The target is a cupin type-1 domain-containing protein from Dikarya.

Target sequence: MGKEEEAQVRSWGFDHAFTWTDGPNAHYAPHAHAGKTTHHILAGDMTLWYPREEEGEEKKKKKRGKEAENEEDGAMAAAAAAPVHQGVTYGVGARVDVDAGRVHEVRMGPRGCTYVVGE

Starting nanobody binder, numbered sequentially along the chain: EVKLVESGGGLVQPGGSLRLSCAASGFTFIDYLMGWYRQTPGKQRDLVADISNDGSTNYGDSVKGRFTISRDNTKNTVYLQMNSLKPEDTAVYYCAARGPPGSLPDYWGQGTQVTVSS

In silico complex, binder last:
């Protein structure tokens, strides 16, 4: 299990590839890597978000929302004020790429997650 | 207290073999990507091989086909079987433990000298 998927990740251009299993709800605090990385989900799920960029998006949404309230009626502003995403959850078969230097945070699902890391 | 203790280094002739061992304690062994790095004077530590908790392996290009990494999760030990040794393999070899989110190991052993010479 995993050798074919490791070969696949290497074929995508990641010379260092390994299969990893995290237990339920494992959490990786915000971090970044020097190079591009990928995660190919084999079992369970993982949730990934960009906390520093979400911080910037929060500022843009607040600015955009204020401008919308100042410029247009509240129907469009109300739709635009939907809750901020808590991250994107990826399941089996997903390829999750993270750009070099991009700060991200990860949480594994309630059943844990098995995935191939490519670096 | 985390401890990584290497053993098995020494002097060997070209073409010879050595087996390095690294006994780990003080952390949850299966949570770490275990590896061997090597360093010659004046150079950075280079990855020789690593092995995931699922048994996936990676090797530096210069050692592929000659070196084999393995781990025993019941003994908290990682091994490096080094065959067909060359003078270029002379270095201090370090056992290391890396958490998957990091790009560099969190913990290092003290190192063991491997010398390949006539």
């Amino acid at each position: 299990m995993g050798k074919e998927e490791e070969a696949q990740v290497r074929s995508w251009g990641f010379d260092h590839a390994f299969t990893w299993t995290d237990g339920p709800n494992a959490h990786y605090a915000p971090h970044a890597h020097a190079g591009k990385t990928t995660h190919h989900i084999l079992a369970g799920d993982m949730t990934l978000w960009y906390p520093r960029e979400e911080e910037g998006e929060e500022k843009k949404k607040k600015k955009r929302g204020k401008e919308a309230e100042n410029e247009e009626d509240g129907a469009m502003a109300a739709a635009a004020a939907a809750p901020v995403h808590q991250g994107v959850t990826y399941g089996v078969g997903a390829r999750v790429d993270v750009d070099a230097g991009r700060v991200h945070e990860v949480r594994m699902g309630p059943r844990g997650c098995t995935y191939v890391v490519g670096e | 207290e985390v401890k990584l203790v290497e053993s098995g280094g020494g002097l060997v002739q070209p073409g010879g073999s050595l087996r390095l061992s690294c006994a780990a304690s003080g952390f949850t062994f299966i949570d770490y990507l275990m590896g061997w790095y090597r360093q010659t004077p004046g150079k950075q530590r280079d990855l020789v091989a690593d092995i995931s908790n699922d048994g996936s392996t990676n090797y530096g290009d210069s050692v592929k086909g000659r070196f084999t990494i393995s781990r025993d999760n019941t003994k908290n030990t990682v091994y490096l079987q080094m065959n067909s040794l060359k003078p270029e393999d002379t270095a201090v070899y370090y056992c290391a433990a890396r958490g998957p989110p990091g790009s560099l190991p969190d913990y290092w052993g003290q190192g063991t000298q491997v010398t390949v010479s006539s």

All structures and effects described here are computed predictions, and none has been checked by experiment.

## Step 1: N53→M

The predicted effect of N53→M, in the binder's CDR2, is strongly negative. N53 rests against target W20 and hydrogen-bonds to the backbone of target T21, whereas the methionine variant cannot be placed reliably. Loss of the amide's hydrogen bond is a plausible cause. The starting sequence remains the working design.

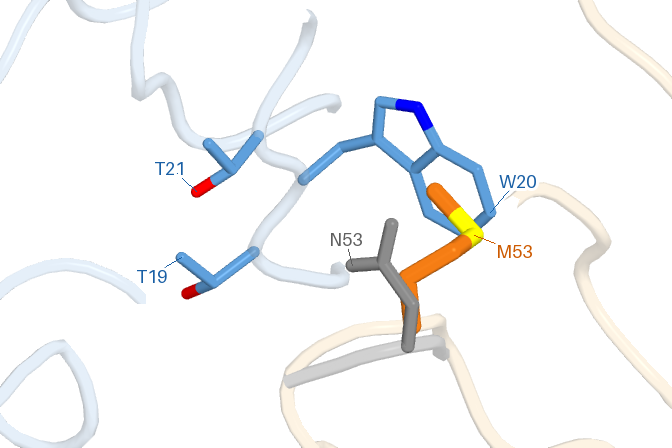
N53→M overlaid on the earlier pose, with the old side chain gray, the new one orange, and target T19, W20 and T21 blue. The close-ups each come from a single predicted structure, whose polar contacts are dashed; some don't hold up in repeat predictions, and the text doesn't count them.

## Step 2: N58→I

With N58→I in CDR2, predicted affinity decreases sharply. N58 lies against target H16 and hydrogen-bonds to target R10, H16 and the A17 backbone. Isoleucine contacts target H16 and F18 but makes none of these bonds, and binder D50, S52 and P101 each give up a packing contact. Hydrophobic contact appears to be a poor replacement for this polar network.

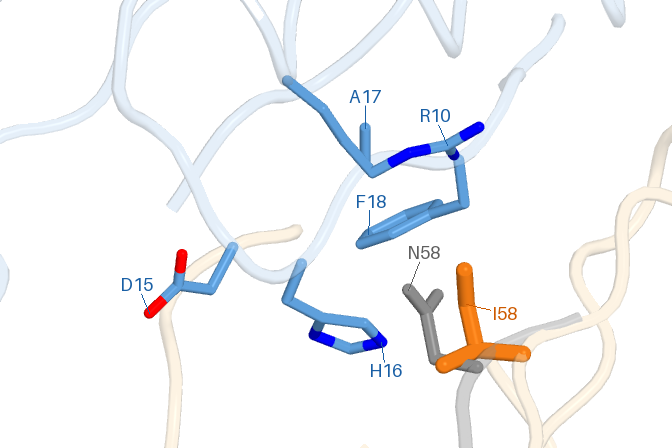
N58→I beside target R10, H16, A17 and F18.

## Step 3: S52→A

The CDR2 substitution S52→A is predicted to destabilize the complex severely. S52 fits against target F18 and W20 while hydrogen-bonding to the target T19 backbone, and the variant has no well-defined binding mode. Because alanine lacks only the hydroxyl, that group probably helps anchor the loop on the target strand.

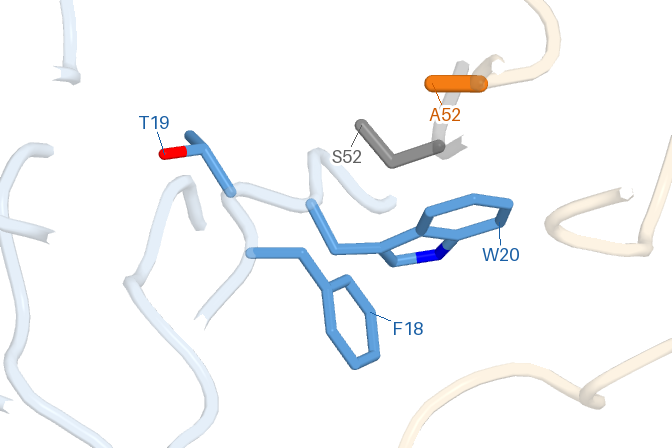
S52→A beside target F18, T19 and W20.

## Step 4: N58→T

N58→T is expected to reduce affinity. Threonine keeps the contact with target H16 but forms none of asparagine's hydrogen bonds, and packing by binder D50, S52 and P101 diminishes. Polarity alone seems insufficient, perhaps because the shorter, branched side chain cannot reach the same partners.

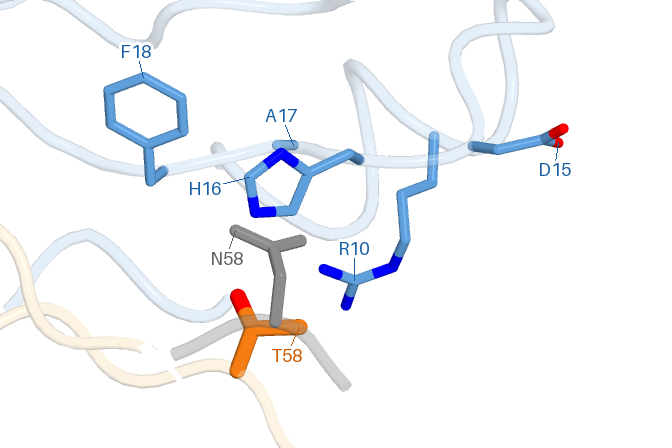
N58→T with target R10, H16 and A17.

## Step 5: S52→P

The S52→P variant is far inferior by the score. No dependable pose replaces the one in which serine meets target F18, T19 and W20. Like alanine, proline lacks the hydroxyl that bonds to the target backbone, and its ring may also distort CDR2.

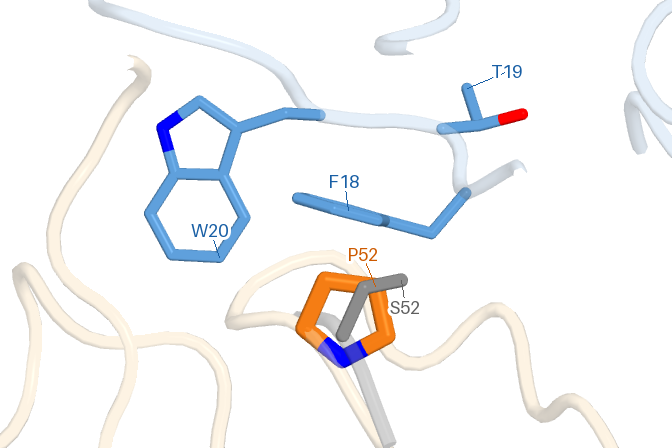
S52→P with target F18, T19 and W20.

## Step 6: S56→T

Predicted affinity decreases greatly with S56→T in CDR2. S56 touches target F18 and hydrogen-bonds to target E6 and the T19 backbone. Threonine retains a hydroxyl, yet the variant's placement is uncertain, which suggests that there is little room for the added methyl group.

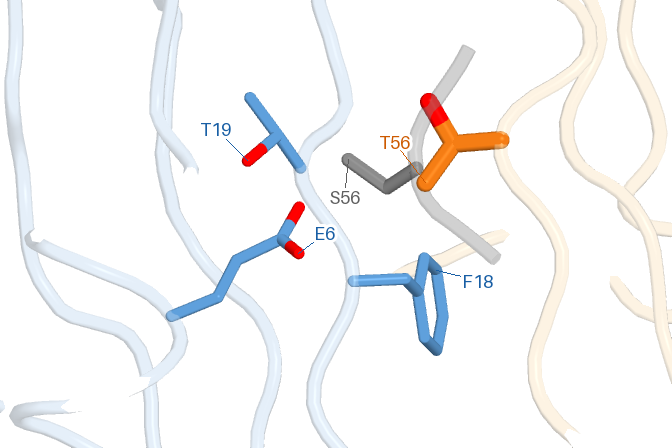
S56→T near target E6, F18 and T19.

## Step 7: D54→N

D54→N, also in CDR2, is expected to enhance affinity substantially. Both residues lie against target T19 and hydrogen-bond to target T21, but asparagine adds a bond to the T21 backbone. The substitution supplies a hydrogen-bond donor and removes a negative charge with little change in shape, and either feature could contribute. N54 enters the working design.

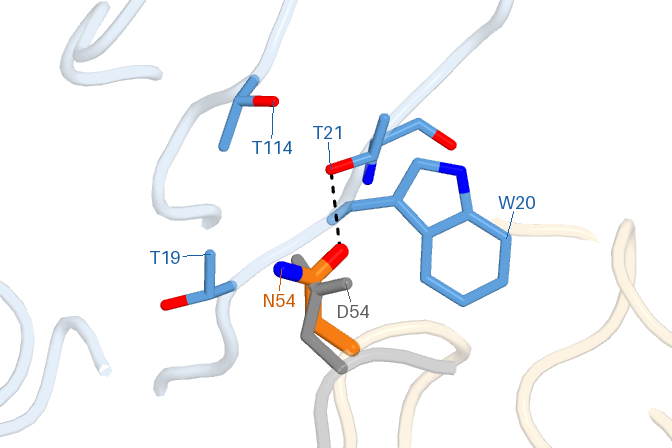
D54→N beside target T19, W20 and T21.

## Step 8: Y32→V

In CDR1, Y32→V has a large negative predicted effect. Both side chains only graze target W20, so their direct contacts do not explain the result. Binder L33 and S56 gain contacts, but in CDR3, P100 loses target W20 and P101 loses its backbone hydrogen bond to target H33. The tyrosine may act indirectly by supporting that loop.

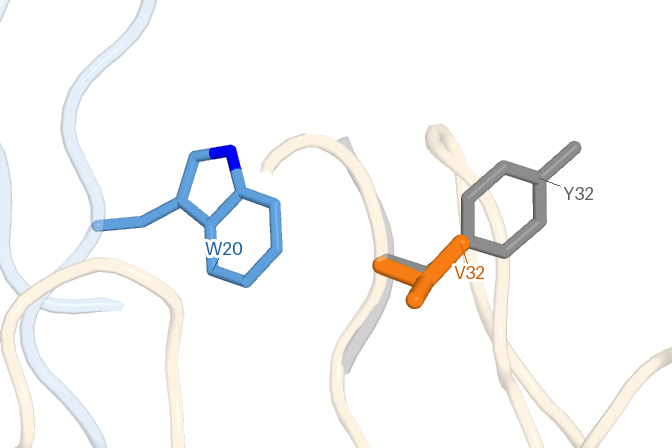
Y32→V near target W20.

## Step 9: P100→Y

The CDR3 substitution P100→Y is predicted to destabilize the complex greatly. In the working design, proline sits against the rings of target W20 and Y28, while the tyrosine variant yields no reliable arrangement. Proline's compact shape and backbone restraint may both help position the loop.

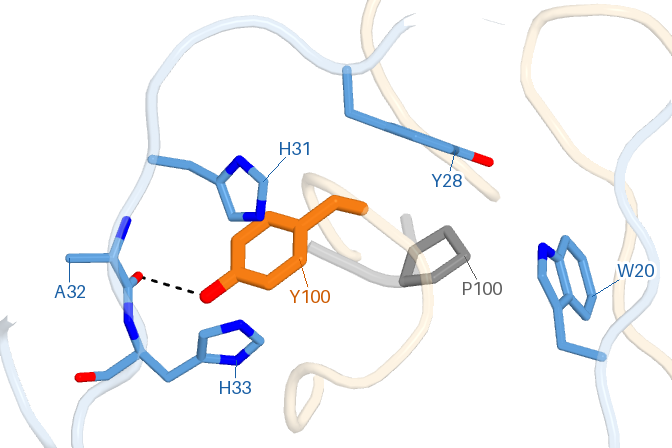
P100→Y with target W20, Y28, H31 and H33.

## Step 10: N58→H

By the score, N58→H is inferior to the working design. Histidine still contacts target H16, but the hydrogen bonds to target R10 and the A17 backbone disappear, as does the packing of binder D50 against target H16. Isoleucine and threonine share these losses, pointing to a need for asparagine's particular amide geometry.

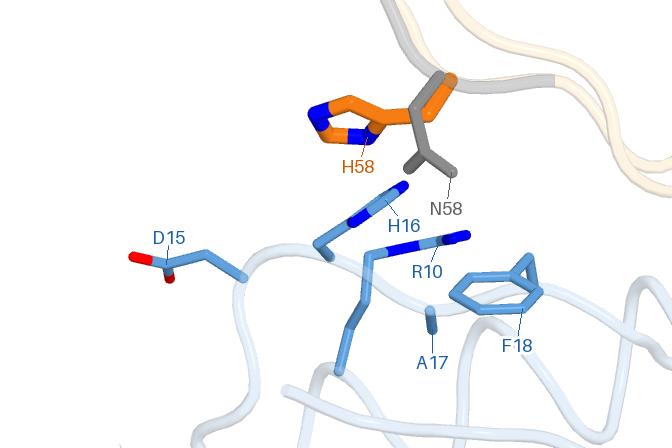
N58→H near target R10, H16 and A17.

## Step 11: P101→W

Predicted affinity increases with P101→W in CDR3. Proline contacts target Y28 and H31 and makes a backbone hydrogen bond to target H33. Tryptophan keeps these interactions and reaches target H39, M46, L48, H104, V106, M108 and Y115. It also hydrogen-bonds to Y115 and, through its backbone, to H31.

The large indole appears to fill a pocket of aromatic and aliphatic side chains that proline cannot reach. Elsewhere, binder L33 gains contact with target W20, and binder P100 with target F18. W101 joins N54 in the working design.

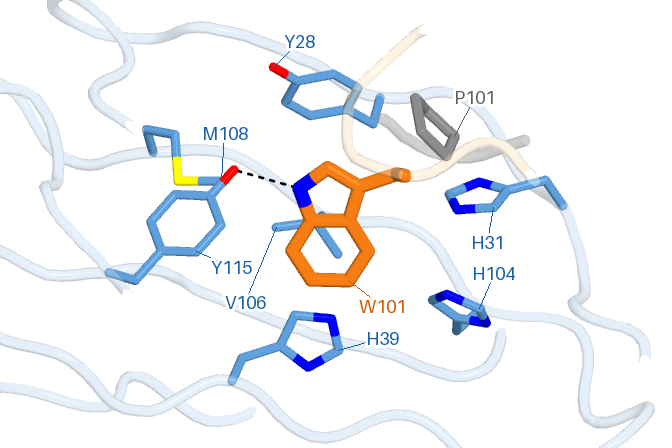
P101→W among target Y28, H31, H39, H104, V106, M108 and Y115.

## Step 12: G99→R

The predicted effect of G99→R in CDR3 is roughly neutral. Glycine has no persistent contact with the target, while arginine leans against target Y28. The added contact may be offset by the cost of ordering a long, flexible side chain. The working design keeps G99.

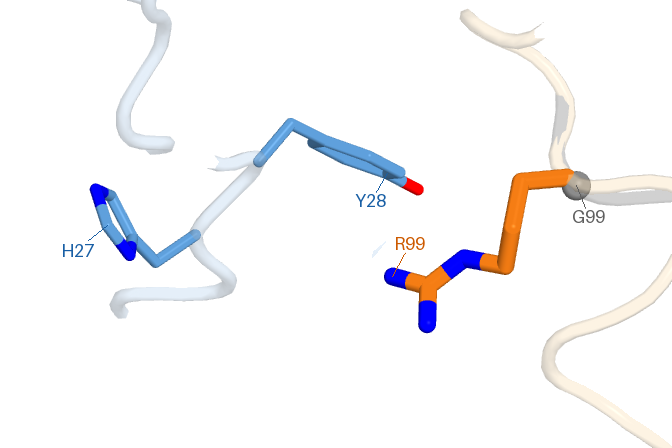
G99→R beside target H27 and Y28.

## Step 13: S103→T

S103→T in CDR3 leaves predicted affinity essentially unchanged. In the working design, serine only brushes target A32, H33 and A34, and threonine likewise just skims H33. This is consistent with a conservative change at the rim of the interface, and S103 is retained.

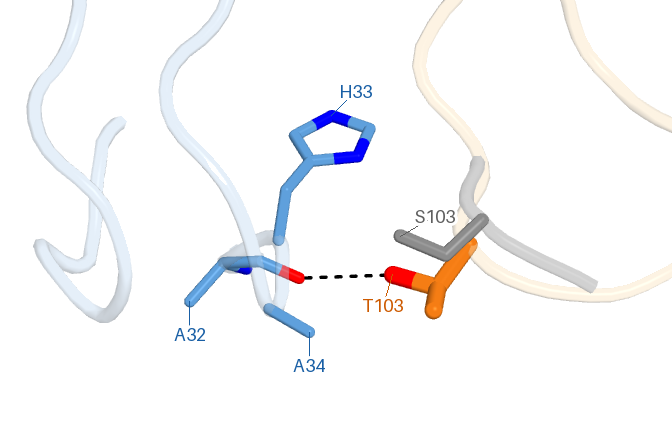
S103→T near target A32, H33 and A34.

## Step 14: N54→L

The N54→L variant is comparable to the working design by the score. Leucine gives up the hydrogen bonds to target T21 and instead lies along target T19, W20 and T21, while binder L33 loses contact with W20.

New packing may compensate for the missing bonds. Alternatively, since two quite different neutral residues fare alike, the gain from D54→N may owe more to removal of the charge than to the added bond. N54 stays.

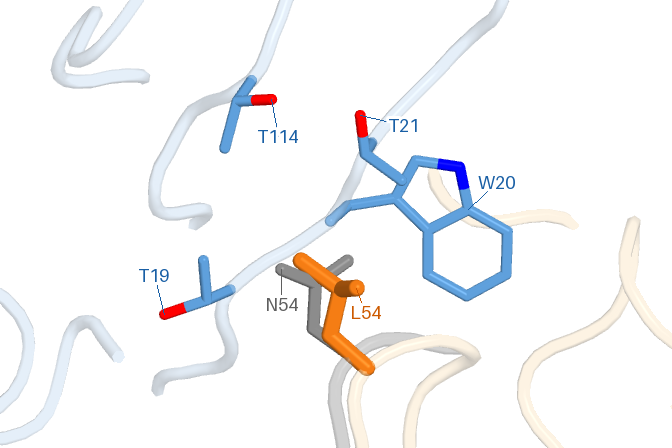
N54→L with target T19, W20 and T21.

## Step 15: S103→E

S103→E is expected neither to enhance nor to reduce affinity appreciably. Unlike the loosely engaged serine, glutamate settles against target H33 and A34 and hydrogen-bonds to the A34 backbone, although binder L33 loses target W20. That loss, or the cost of drawing a carboxylate out of water, may cancel the benefit. The substitution is not carried forward.

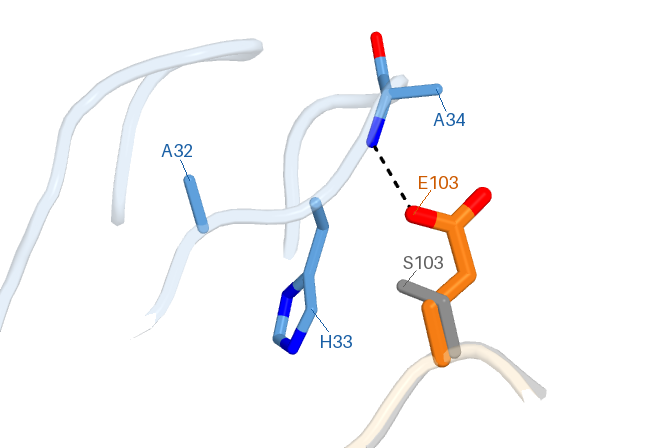
S103→E beside target A32, H33 and A34.

## Step 16: P100→Y with W101 present

In this background, P100→Y is predicted to destabilize the complex. Tyrosine preserves proline's contacts with target F18, W20 and Y28, adds target Y115 and V117, and hydrogen-bonds to Y115. However, binder W101 loses its contact with target M46 and its backbone bond to target H31, and binder L33 separates from target W20.

Tyrosine is thus disfavored beside either P101 or W101, possibly because it changes how CDR3 is seated. The working design keeps P100.

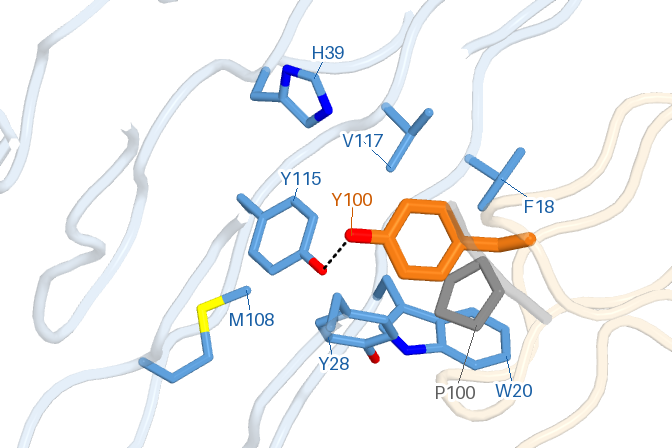
P100→Y among target F18, W20, Y28, Y115 and V117.

## Final design and target preferences

The best design overall carries D54→N and P101→W. It is far superior to the start by the score, and its interface is predicted with confidence.

Final sequence: EVKLVESGGGLVQPGGSLRLSCAASGFTFIDYLMGWYRQTPGKQRDLVADISNNGSTNYGDSVKGRFTISRDNTKNTVYLQMNSLKPEDTAVYYCAARGPWGSLPDYWGQGTQVTVSS

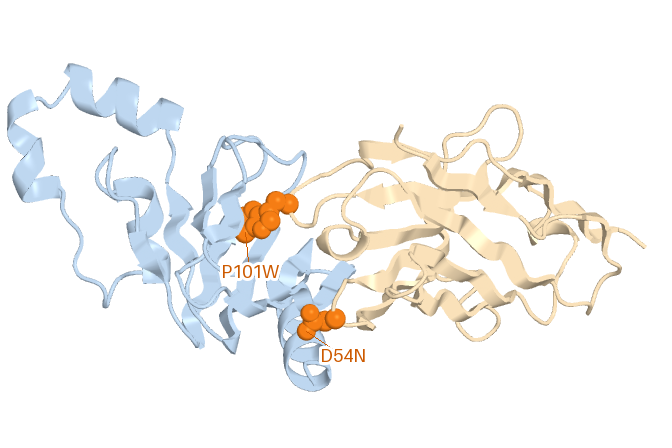
The whole final complex, with the target pale blue, the binder pale orange, and the binder's N54 and W101 side chains as orange spheres.

The predictions favor a binder that engages two regions. Along the target strand from H16 to T21, CDR2 does best with small polar side chains that hydrogen-bond to the backbone: serine at 52 and 56, and asparagine at 53 and 58. Even conservative replacements can be costly here. Binder position 54 is more permissive, with neutral asparagine or leucine preferable to aspartate.

At the target pocket that includes Y28, H39, M108 and Y115, the predictions favor a large aromatic residue, tryptophan, at binder position 101, next to a compact proline at 100. Binder Y32 is worth keeping despite its minimal direct contact. Binder L33 against target F18 and W20, binder D50 bonded to target H16, and a salt bridge from binder R98 to target E119 complete the modelled interface, though no substitution probes their importance.

The changes to avoid are those that remove or crowd the CDR2 hydrogen-bonding groups at 52, 53, 56 and 58, or that disturb the seating of CDR3. Extra contacts alone are a poor guide: they bring no clear predicted gain at binder positions 99 and 103, and accompany a loss at 100.